# Designing a minibinder against a PatA-like N-terminal domain protein

The target is a PatA-like N-terminal domain-containing protein from Cyanobacteriota, possibly just one domain of it, with this sequence: MEITGQLLEFSLLNIFHFIEQFHQTGLLSLQPEPSDDSQLGKSCYLWFQAGGIVAIVEQLDNQHLLSMIDKRGWIAPELLNILSEPNGIEHPLGVELKTNGQLNAEQLQVLFHAQVIQPVCALFKLSRGHFSFNSQATLPKIEMTGLSLPVAEATLLGLRVLRDWKPFTAKLPTPSDILNKNVVAKPRFQLDAQERQVWELVNGKTSIEAIAKQLQQPLESIQQIAFRMKVVGLLGSVSTSLMSGETTEEIVTESGVGANGAAVANPSLVKNLVNLLNTKIV

The starting binder is a helical design of 67 residues: SLEDEFLDALLDDDFWDSGYFDPDDKDVKRELRIRLRLLWRAFEGDDDARDRVRRAADRVDDYFDDD

Here is the predicted structure of the unmutated complex.
Amino acid sequence: MEITGQLLEFSLLNIFHFIEQFHQTGLLSLQPEPSDDSQLGKSCYLWFQAGGIVAIVEQLDNQHLLSMIDKRGWIAPELLNILSEPNGIEHPLGVELKTNGQLNAEQLQVLFHAQVIQPVCALFKLSRGHFSFNSQATLPKIEMTGLSLPVAEATLLGLRVLRDWKPFTAKLPTPSDILNKNVVAKPRFQLDAQERQVWELVNGKTSIEAIAKQLQQPLESIQQIAFRMKVVGLLGSVSTSLMSGETTEEIVTESGVGANGAAVANPSLVKNLVNLLNTKIV
Amino acid sequence: SLEDEFLDALLDDDFWDSGYFDPDDKDVKRELRIRLRLLWRAFEGDDDARDRVRRAADRVDDYFDDD
């Protein structure tokens, strides 16, 4: 299948959540509109495997990872030339090099950070341009370290460094919104210092505005922190019906879902749908 | 596939009759519609799959309040 559209129509976050939640494999091509930042105006290509980012390149010429390795001087140029030949590798290039003892895991992490983690963070500035996703595109083993970045982690990293929040202003939780923890025992992601402070104050009763006041931090900063924690599924909003209705429903559900005579949904279908919606975009 | 499971759930009358989602939850409505709009584009040329997407979108629009 191939999906095409405009970033004004579907945000990068919408596209990432779709690719992740449906475990898509393929090529996401981004053609940003030119801006004052010339780096944001260049085409960008993201390769996905089973919902995770495996490579980011600016040209589809199969030369990017080879060039990164060559620039660092870690591998003899003669060996790189052999591996770059047609049929030179059977597995991702990084896996081939690690298996042959030419690179270690730490060197692969350095390459992956430069190739994927740093570029994906810059992409969250994009609000305009054309996108296409092709699920029939063949994964480029020569561009792959063998590492993968989950979309949720990429999203968190990108939103932590985002400076211009104009594209998200209408989606930020309001000052009166009250948040609850979706993961009571421990967060699934490593929190930064500000996120930990917010996490400790989220209790299902304290508003965004109250958290900002207690931490003596700008309201907008707490709204942005809350937003990124919601997008990756760590926090949820408490609605007025949840404060009274959901608690009542849970007590009644414990005593008699089938007892009230209502139709009973297939629990497997409900669980699958809820799992597909665990990451909410406001 | 996960796409089929997603559409099966939205086309299941028992799911909607259970009232699992709050009809006033605009965030859930928006997330469901975003996924359905992307699936609609993904299924270009597949009339049967597009029919399922359209029917699922009608169920979402019928269940959730506009305001």
């Amino acid at each position: 299948m191939e999906i095409t559209g405009q970033l004004l129509e579907f945000s990068l976050l919408n596209i990432f959540h779709f690719i992740e939640q449906f475990h898509q494999t393929g090529l996401l091509s981004l053609q940003p509109e030119p801006s004052d930042d010339s780096q944001l105006g260049k085409s960008c290509y993201l390769w996905f495997q089973a919902g995770g980012i495996v490579a980011i390149v600016e040209q589809l010429d199969n030369q990017h990872l080879l060039s990164m390795i060559d620039k660092r001087g870690w591998i003899a140029p003669e060996l790189l030339n052999i591996l770059s030949e047609p049929n030179g590798i059977e597995h991702p290039l990084g896996v081939e090099l690690k298996t042959n003892g030419q690179l270690n895991a730490e060197q692969l992490q350095v390459l992956f950070h430069a190739q994927v983690i740093q570029p994906v963070c810059a992409l969250f500035k994009l609000s305009r341009g054309h996108f296409s996703f092709n699920s029939q595109a063949t994964l480029p083993k020569i561009e792959m370290t063998g590492l993968s970045l989950p979309v949720a982690e990429a999203t968190l990293l990108g939103l932590r460094v985002l400076r211009d929040w104009k594209p998200f202003t209408a989606k930020l939780p309001t000052p009166s919104d009250i948040l609850n923890k979706n993961v009571v025992a421990k967060p699934r992601f490593q929190l930064d210092a500000q996120e930990r402070q917010v996490w400790e104050l989220v209790n299902g009763k304290t508003s965004i505005e109250a958290i900002a006041k207690q931490l003596q931090q700008p309201l907008e900063s707490i709204q942005q922190i809350a937003f990124r924690m919601k997008v990756v599924g760590l926090l949820g909003s408490v609605s007025t019906s949840l404060m009274s209705g959901e608690t009542t429903e849970e007590i009644v559900t414990e005593s008699g879902v089938g007892a009230n005579g209502a139709a009973v949904a297939n629990p497997s279908l409900v669980k699958n749908l809820v799992n597909l919606l665990n990451t909410k975009i406001v | 596939s996960l796409e089929d499971e997603f559409l099966d759930a939205l086309l299941d009358d028992d799911f909607w009759d259970s009232g699992y989602f709050d009809p006033d939850d605009k965030d859930v409505k928006r997330e469901l519609r975003i996924r359905l709009r992307l699936l609609w584009r993904a299924f270009e040329g597949d009339d049967d799959a597009r029919d399922r997407v359209r029917r699922a979108a009608d169920r979402v629009d019928d269940y959730f309040d506009d305001d």

The site centres on a hydrophobic patch formed by the target's Ile3, Phe10, Phe18 and Phe22, bordered by the polar Glu9, Asn14, His17 and Gln21. A helix near the target's C-terminus adds more nonpolar surface, including Val270, Leu273, Val274 and Leu277.

All structures and outcomes here come from computational prediction, and none is measured. Each trial makes several changes to the best design so far, the current lead, and is compared with it.

Trial 1. E5R and R30E have a positive predicted effect, and both are carried forward. The binder shifts, and its position 5 trades a hydrogen bond to target Asn272 for contact with Val274. Binder Arg30 lay against target Val282, whereas Glu30 grazes target Lys171. Attraction between these opposite charges may help, though neither change is tested alone.

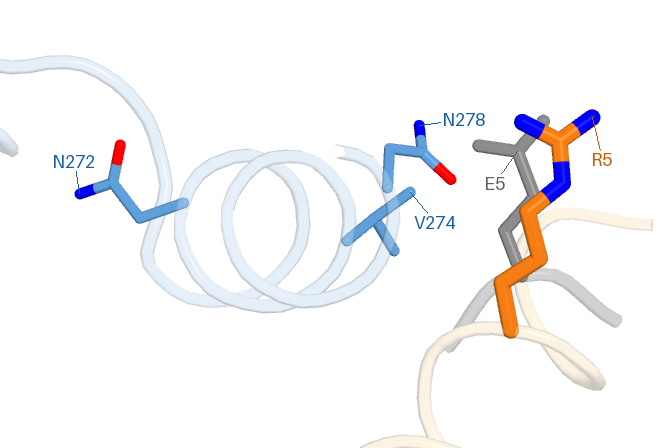
E5R beside target Asn272, Val274 and Asn278, with the old side chain gray, the new one orange and target residues blue. Dashes in these pictures mark polar contacts in a single prediction; some don't hold up in repeat predictions, and the text doesn't count them.

Trial 2. With A9M, F15M and L38E, predicted affinity falls sharply. In the current lead, Ala9 and Phe15 meet target Leu273, while Leu38 rests on target Phe10 and Phe18. The variant cannot be placed reliably, but burying a charged glutamate among aromatic rings is a likely cost.

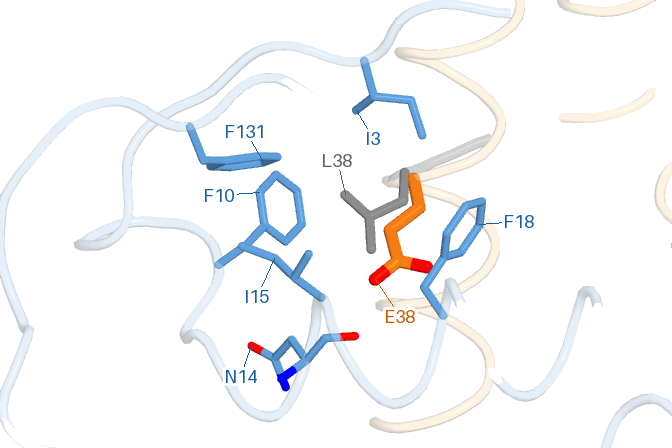
L38E overlaid on the earlier pose, near target Ile3, Phe10 and Phe18.

Trial 3. D4E and R35Y make the modelled interaction much weaker. Binder Asp4 has no consistent partner, while Arg35 hydrogen-bonds to target Gln21 and leans on Phe22. Losing those contacts could matter, but the variant's position is too uncertain to show what tyrosine does instead.

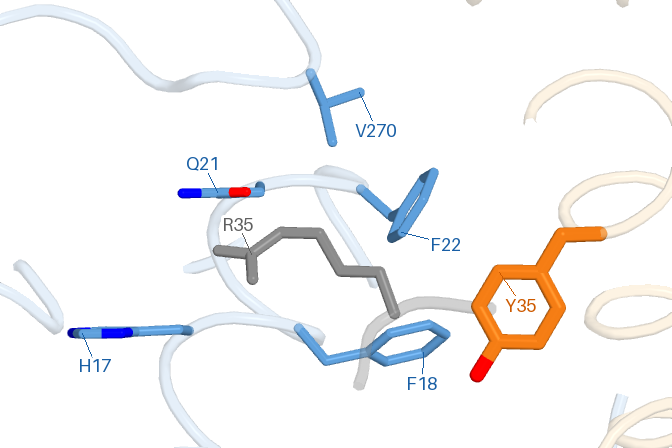
R35Y overlaid on the earlier pose, near target His17, Phe18, Gln21 and Phe22.

Trial 4. The predicted effect of E3F, I34A, R41L and A42F is strongly negative, and no clear binding mode emerges. Binder Arg41 forms a salt bridge with target Glu9 and a hydrogen bond to the backbone of Thr4, which a leucine side chain cannot do. The other changes remove a hydrogen bond to target Gln24, trim a side chain resting on Phe10 and add bulk beside Met1 and Ile3.

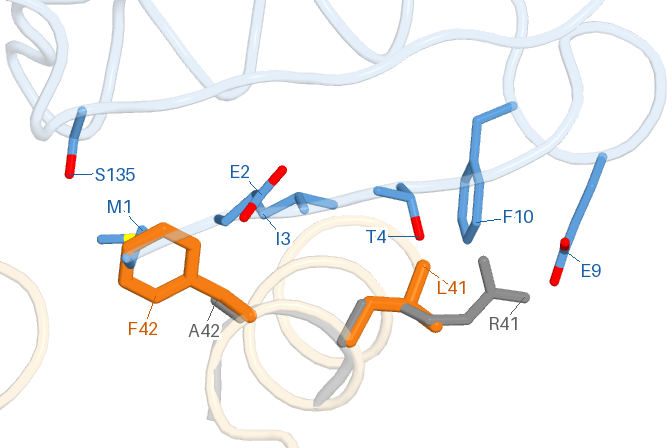
R41L and A42F overlaid on the earlier pose, near target Met1, Ile3, Thr4 and Glu9.

Trial 5. D8F, E31K and R35H send predicted affinity steeply down, leaving the binder's placement unresolved. Binder Asp8 and Glu31 only brush the target's C-terminal helix. The shorter histidine may miss the contacts Arg35 makes with target Gln21 and Phe22, although the altered charges could also contribute.

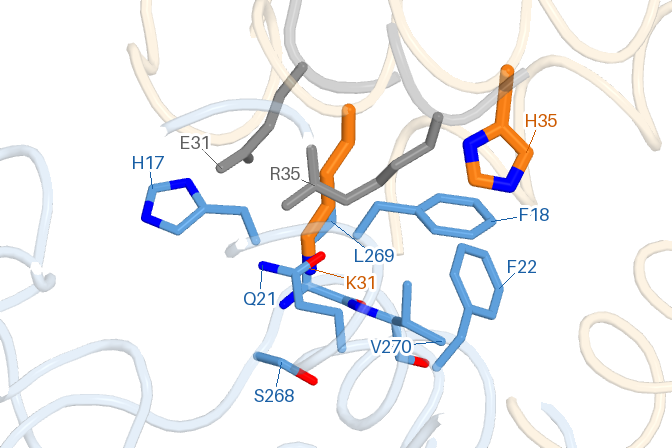
R35H and E31K overlaid on the earlier pose, near target Gln21, Phe22 and Leu269.

Trial 6. After F15W, I34H, L38I and L39V, the modelled interaction is far weaker. Binder Phe15 sits against target Leu273 and Leu276, and the other three original residues together cover target Phe10, Phe18 and Phe22. No dependable structure results, but since most replacements remain hydrophobic, shape probably matters too.

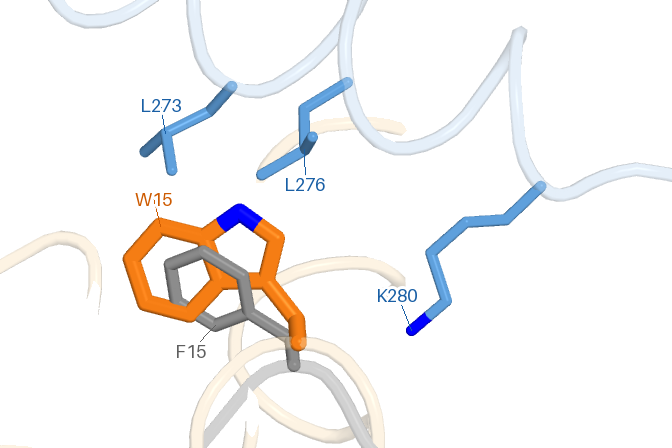
F15W overlaid on the earlier pose, near target Leu273, Leu276 and Lys280.

Trial 7. E30R and R35F have a large negative predicted effect. They return a positive charge to the neighbourhood of target Lys171 and remove the hydrogen bond to target Gln21. Either could hurt, though the new contacts cannot be read reliably.

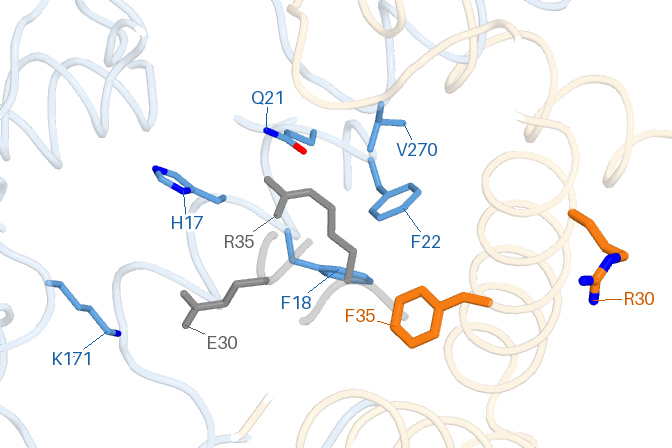
R35F and E30R overlaid on the earlier pose, near target Gln21, Phe22 and Lys171.

Trial 8. With E3L, E30R, R35F and A42F, predicted affinity falls a long way. In a shifted pose, binder Phe35 contacts target His17, Phe18, Gln21 and Phe22, and binder Phe42 reaches target Ser135. However, binder Leu3 lacks the hydrogen bond to target Gln24, and Arg30 lies close to target Lys171. Charge repulsion may be part of what outweighs the added packing.

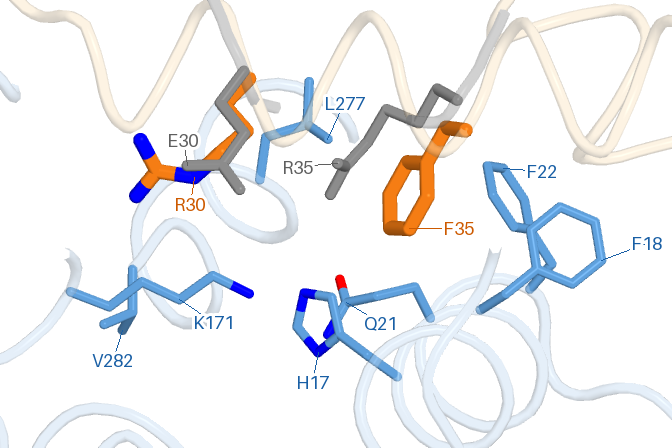
R35F and E30R with target His17, Phe18, Gln21, Phe22 and Lys171.

Trial 9. A9G, D24Y and L38F greatly weaken the modelled interaction. Binder Phe38 extends to target Ile3, Ile15 and Phe131, and Tyr24 finds target Ser241. Yet the binder shifts, its Arg41 leaves target Ile3, and Gly9 keeps little of alanine's contact with target Leu273. The larger ring at 38 may gain contacts at its neighbours' expense.

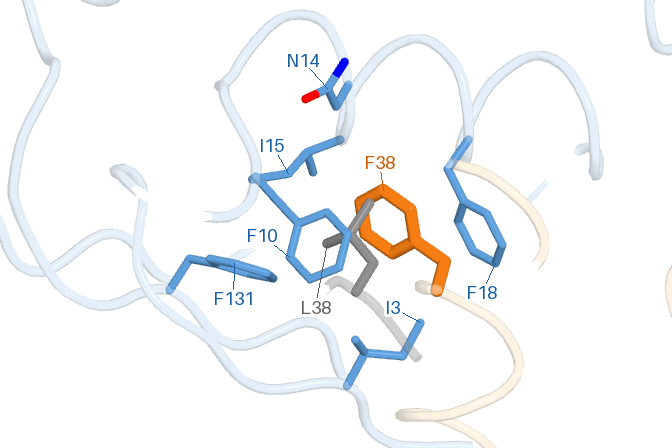
L38F among target Ile3, Phe10, Ile15, Phe18 and Phe131.

Trial 10. With D14E, R35Y and A42G, predicted affinity rises, and all three enter the current lead. Binder Tyr35 gives up arginine's hydrogen bond but spreads across target His17, Phe18, Gln21, Phe22 and Val270, a ring-rich surface suited to an aromatic side chain. Binder Gly42 only skims the target's N-terminus, and Glu14 loses a faint contact with target Lys280. The binder repositions, gaining a hydrogen bond from its Asp22 to target Ser239 and packing against target Leu269 and Val270. R35Y also appears in trial 3, so context seems to matter: perhaps glycine leaves room for the helix to settle.

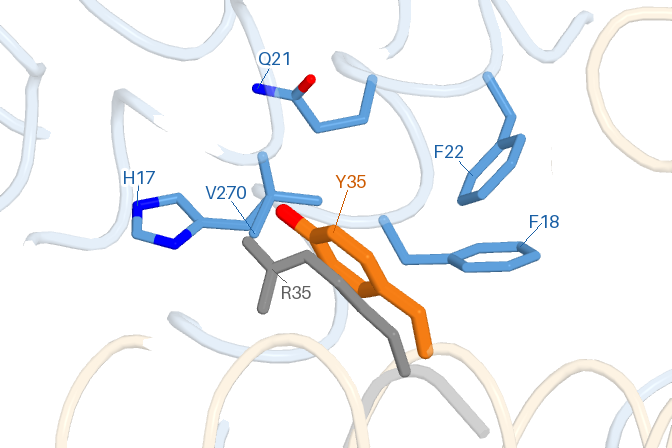
R35Y with target His17, Phe18, Gln21, Phe22 and Val270.

Trial 11. V28I and Y35F leave the modelled interaction much weaker, with no trustworthy placement. Binder Val28 touches target Leu269, where isoleucine might crowd. Phenylalanine keeps the ring at 35 but lacks the hydroxyl, which may suit the polar His17 and Gln21 of the target.

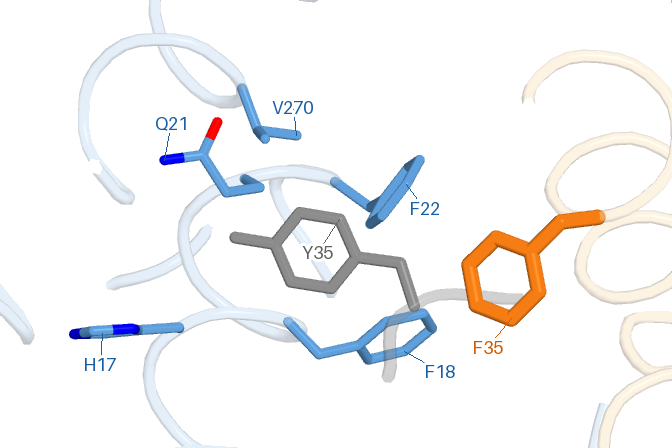
Y35F overlaid on the earlier pose, near target His17, Phe18, Gln21 and Phe22.

Trial 12. For L2V and G42A, the predicted effect is heavily negative. Binder Leu2 reaches target Phe22, His23 and Val274, and valine may fall short. Alanine restores a methyl group near target Met1 and Ile3, possibly disturbing the new fit, but the variant's arrangement is too uncertain to tell.

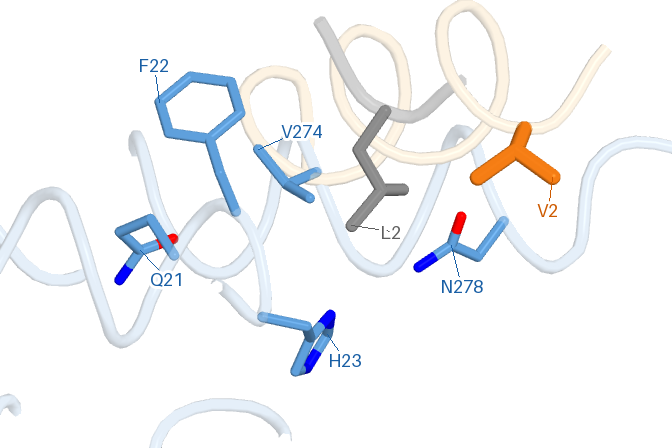
L2V overlaid on the earlier pose, near target Phe22, His23 and Val274.

Trial 13. L2A, A9V and R41Y bring a steep fall in predicted affinity and no well-defined complex. They shorten binder position 2, add a branched side chain against target Leu277 and remove the salt bridge to target Glu9. As in trial 4, losing binder Arg41 is a plausible cause among several.

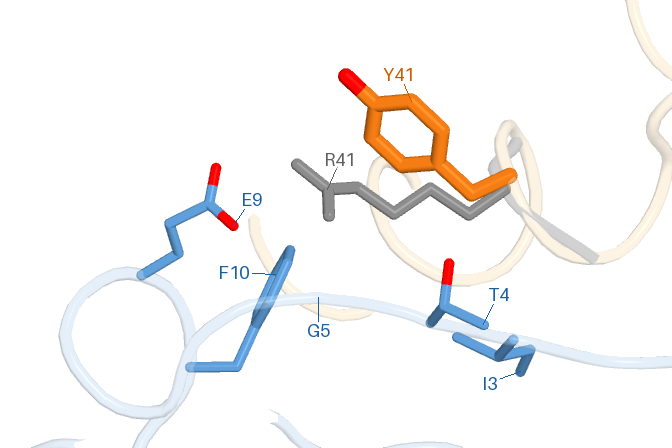
R41Y overlaid on the earlier pose, near target Thr4, Glu9 and Phe10.

Trial 14. With L2F, L38W and G42L, the modelled interaction gets far weaker. The binder docks differently, its Phe2 taking over the patch of target Ile3, Phe10 and Phe131 that Leu38 occupied. Binder Trp38 and Leu42 have no stable contacts, suggesting that the original arrangement cannot hold their combined bulk.

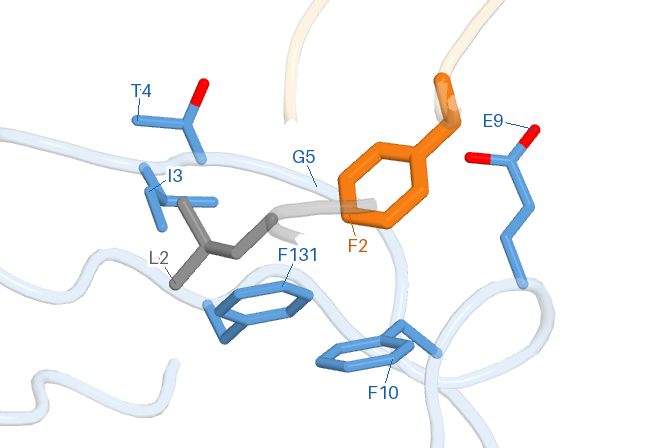
L2F near target Ile3, Gly5, Phe10 and Phe131, with the old binder overlaid on the new pose.

Trial 15. D27R and L38V have a strongly negative predicted effect, and the binder's position becomes unclear. Binder Asp27 forms a salt bridge with target Lys230, so arginine would face a like charge. Valine probably also fills the hollow by target Phe10 and Phe18 less well than leucine, and it is less suited to a helix.

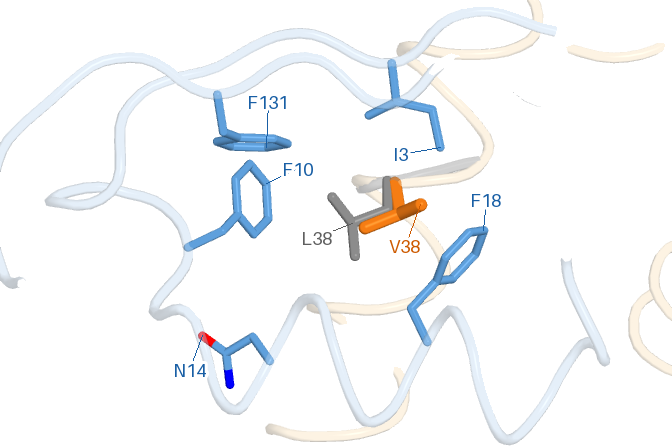
L38V overlaid on the earlier pose, near target Ile3, Phe10, Phe18 and Phe131.

Trial 16. After G19Y, E31T and G42L, predicted affinity falls, though less steeply. Binder Tyr19 gains packing against target Ile251, Val270 and Val274, binder Leu42 meets target Met1 and Ile3, and position 31 moves from target Val270 to Val282. The accompanying shift costs the binder's first helix contacts with target Met1, Val274 and Asn278, which may outweigh the gains.

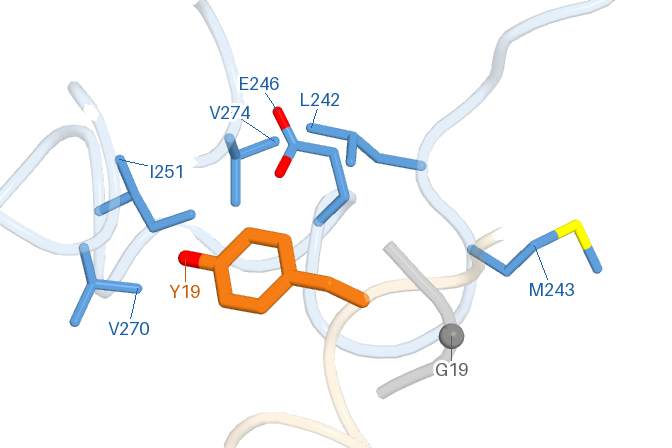
G19Y near target Ile251, Val270 and Val274, with the old binder overlaid on the new pose.

Trial 17. E3V, E31T, E44K and D46N make the modelled interaction stronger, and all four are kept. Binder Val3 stays on target Phe22 without glutamate's hydrogen bond to Gln24, and Thr31 exchanges packing on target Val270 for glancing contact with His17 and Leu269. Binder Lys44 and Asn46 have no regular partners. The binder's Leu2 and Phe6 gain target Val270 and its Arg5 gains Val274, while its Arg5 and Val28 lose target Asn278 and Leu269, respectively. Closer packing of the first helix may explain the gain, but the contacts single out no change.

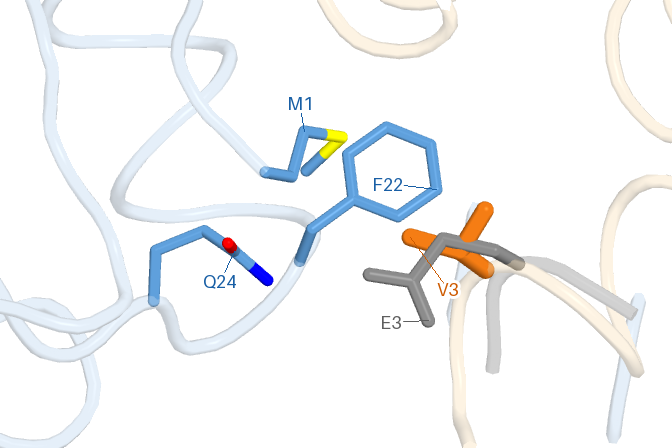
E3V with target Met1, Phe22 and Gln24.

The best design overall comes from trial 17, with predicted affinity far above that of the start. It carries E3V, E5R, D14E, R30E, E31T, R35Y, A42G, E44K and D46N, and its interface is predicted with confidence.

Its sequence is: SLVDRFLDALLDDEFWDSGYFDPDDKDVKETLRIYLRLLWRGFKGNDDARDRVRRAADRVDDYFDDD

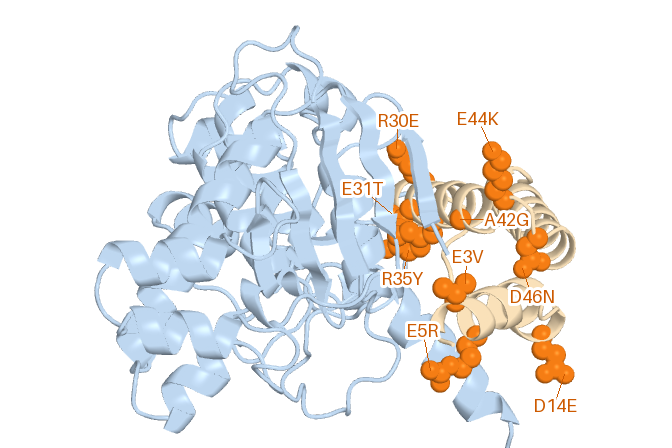
The final complex, with the target pale blue, the binder pale orange and side chains that differ from the start as orange spheres.

The predictions favor a closely fitted hydrophobic centre on the binder's third helix. Leu38 sits on target Ile3, Phe10 and Phe18, flanked by binder Ile34 and Leu39. Binder Tyr35 covers target Phe18 and Phe22 and, in the final model, hydrogen-bonds to His17; it fares best alongside glycine at 42. The binder's nonpolar Leu2, Phe6, Ala9 and Phe15 hold the target's C-terminal helix. Around the edge, the predictions favor complementary charges, with binder Arg41, Glu30 and Asp27 facing target Glu9, Lys171 and Lys230, respectively.

Because the changes always come in groups, these preferences are inferences. Within that limit, the predictions argue against replacing binder Leu2, Leu38 or Arg41, putting phenylalanine at 35, adding bulk at 42, or placing positive charge opposite the target's lysines.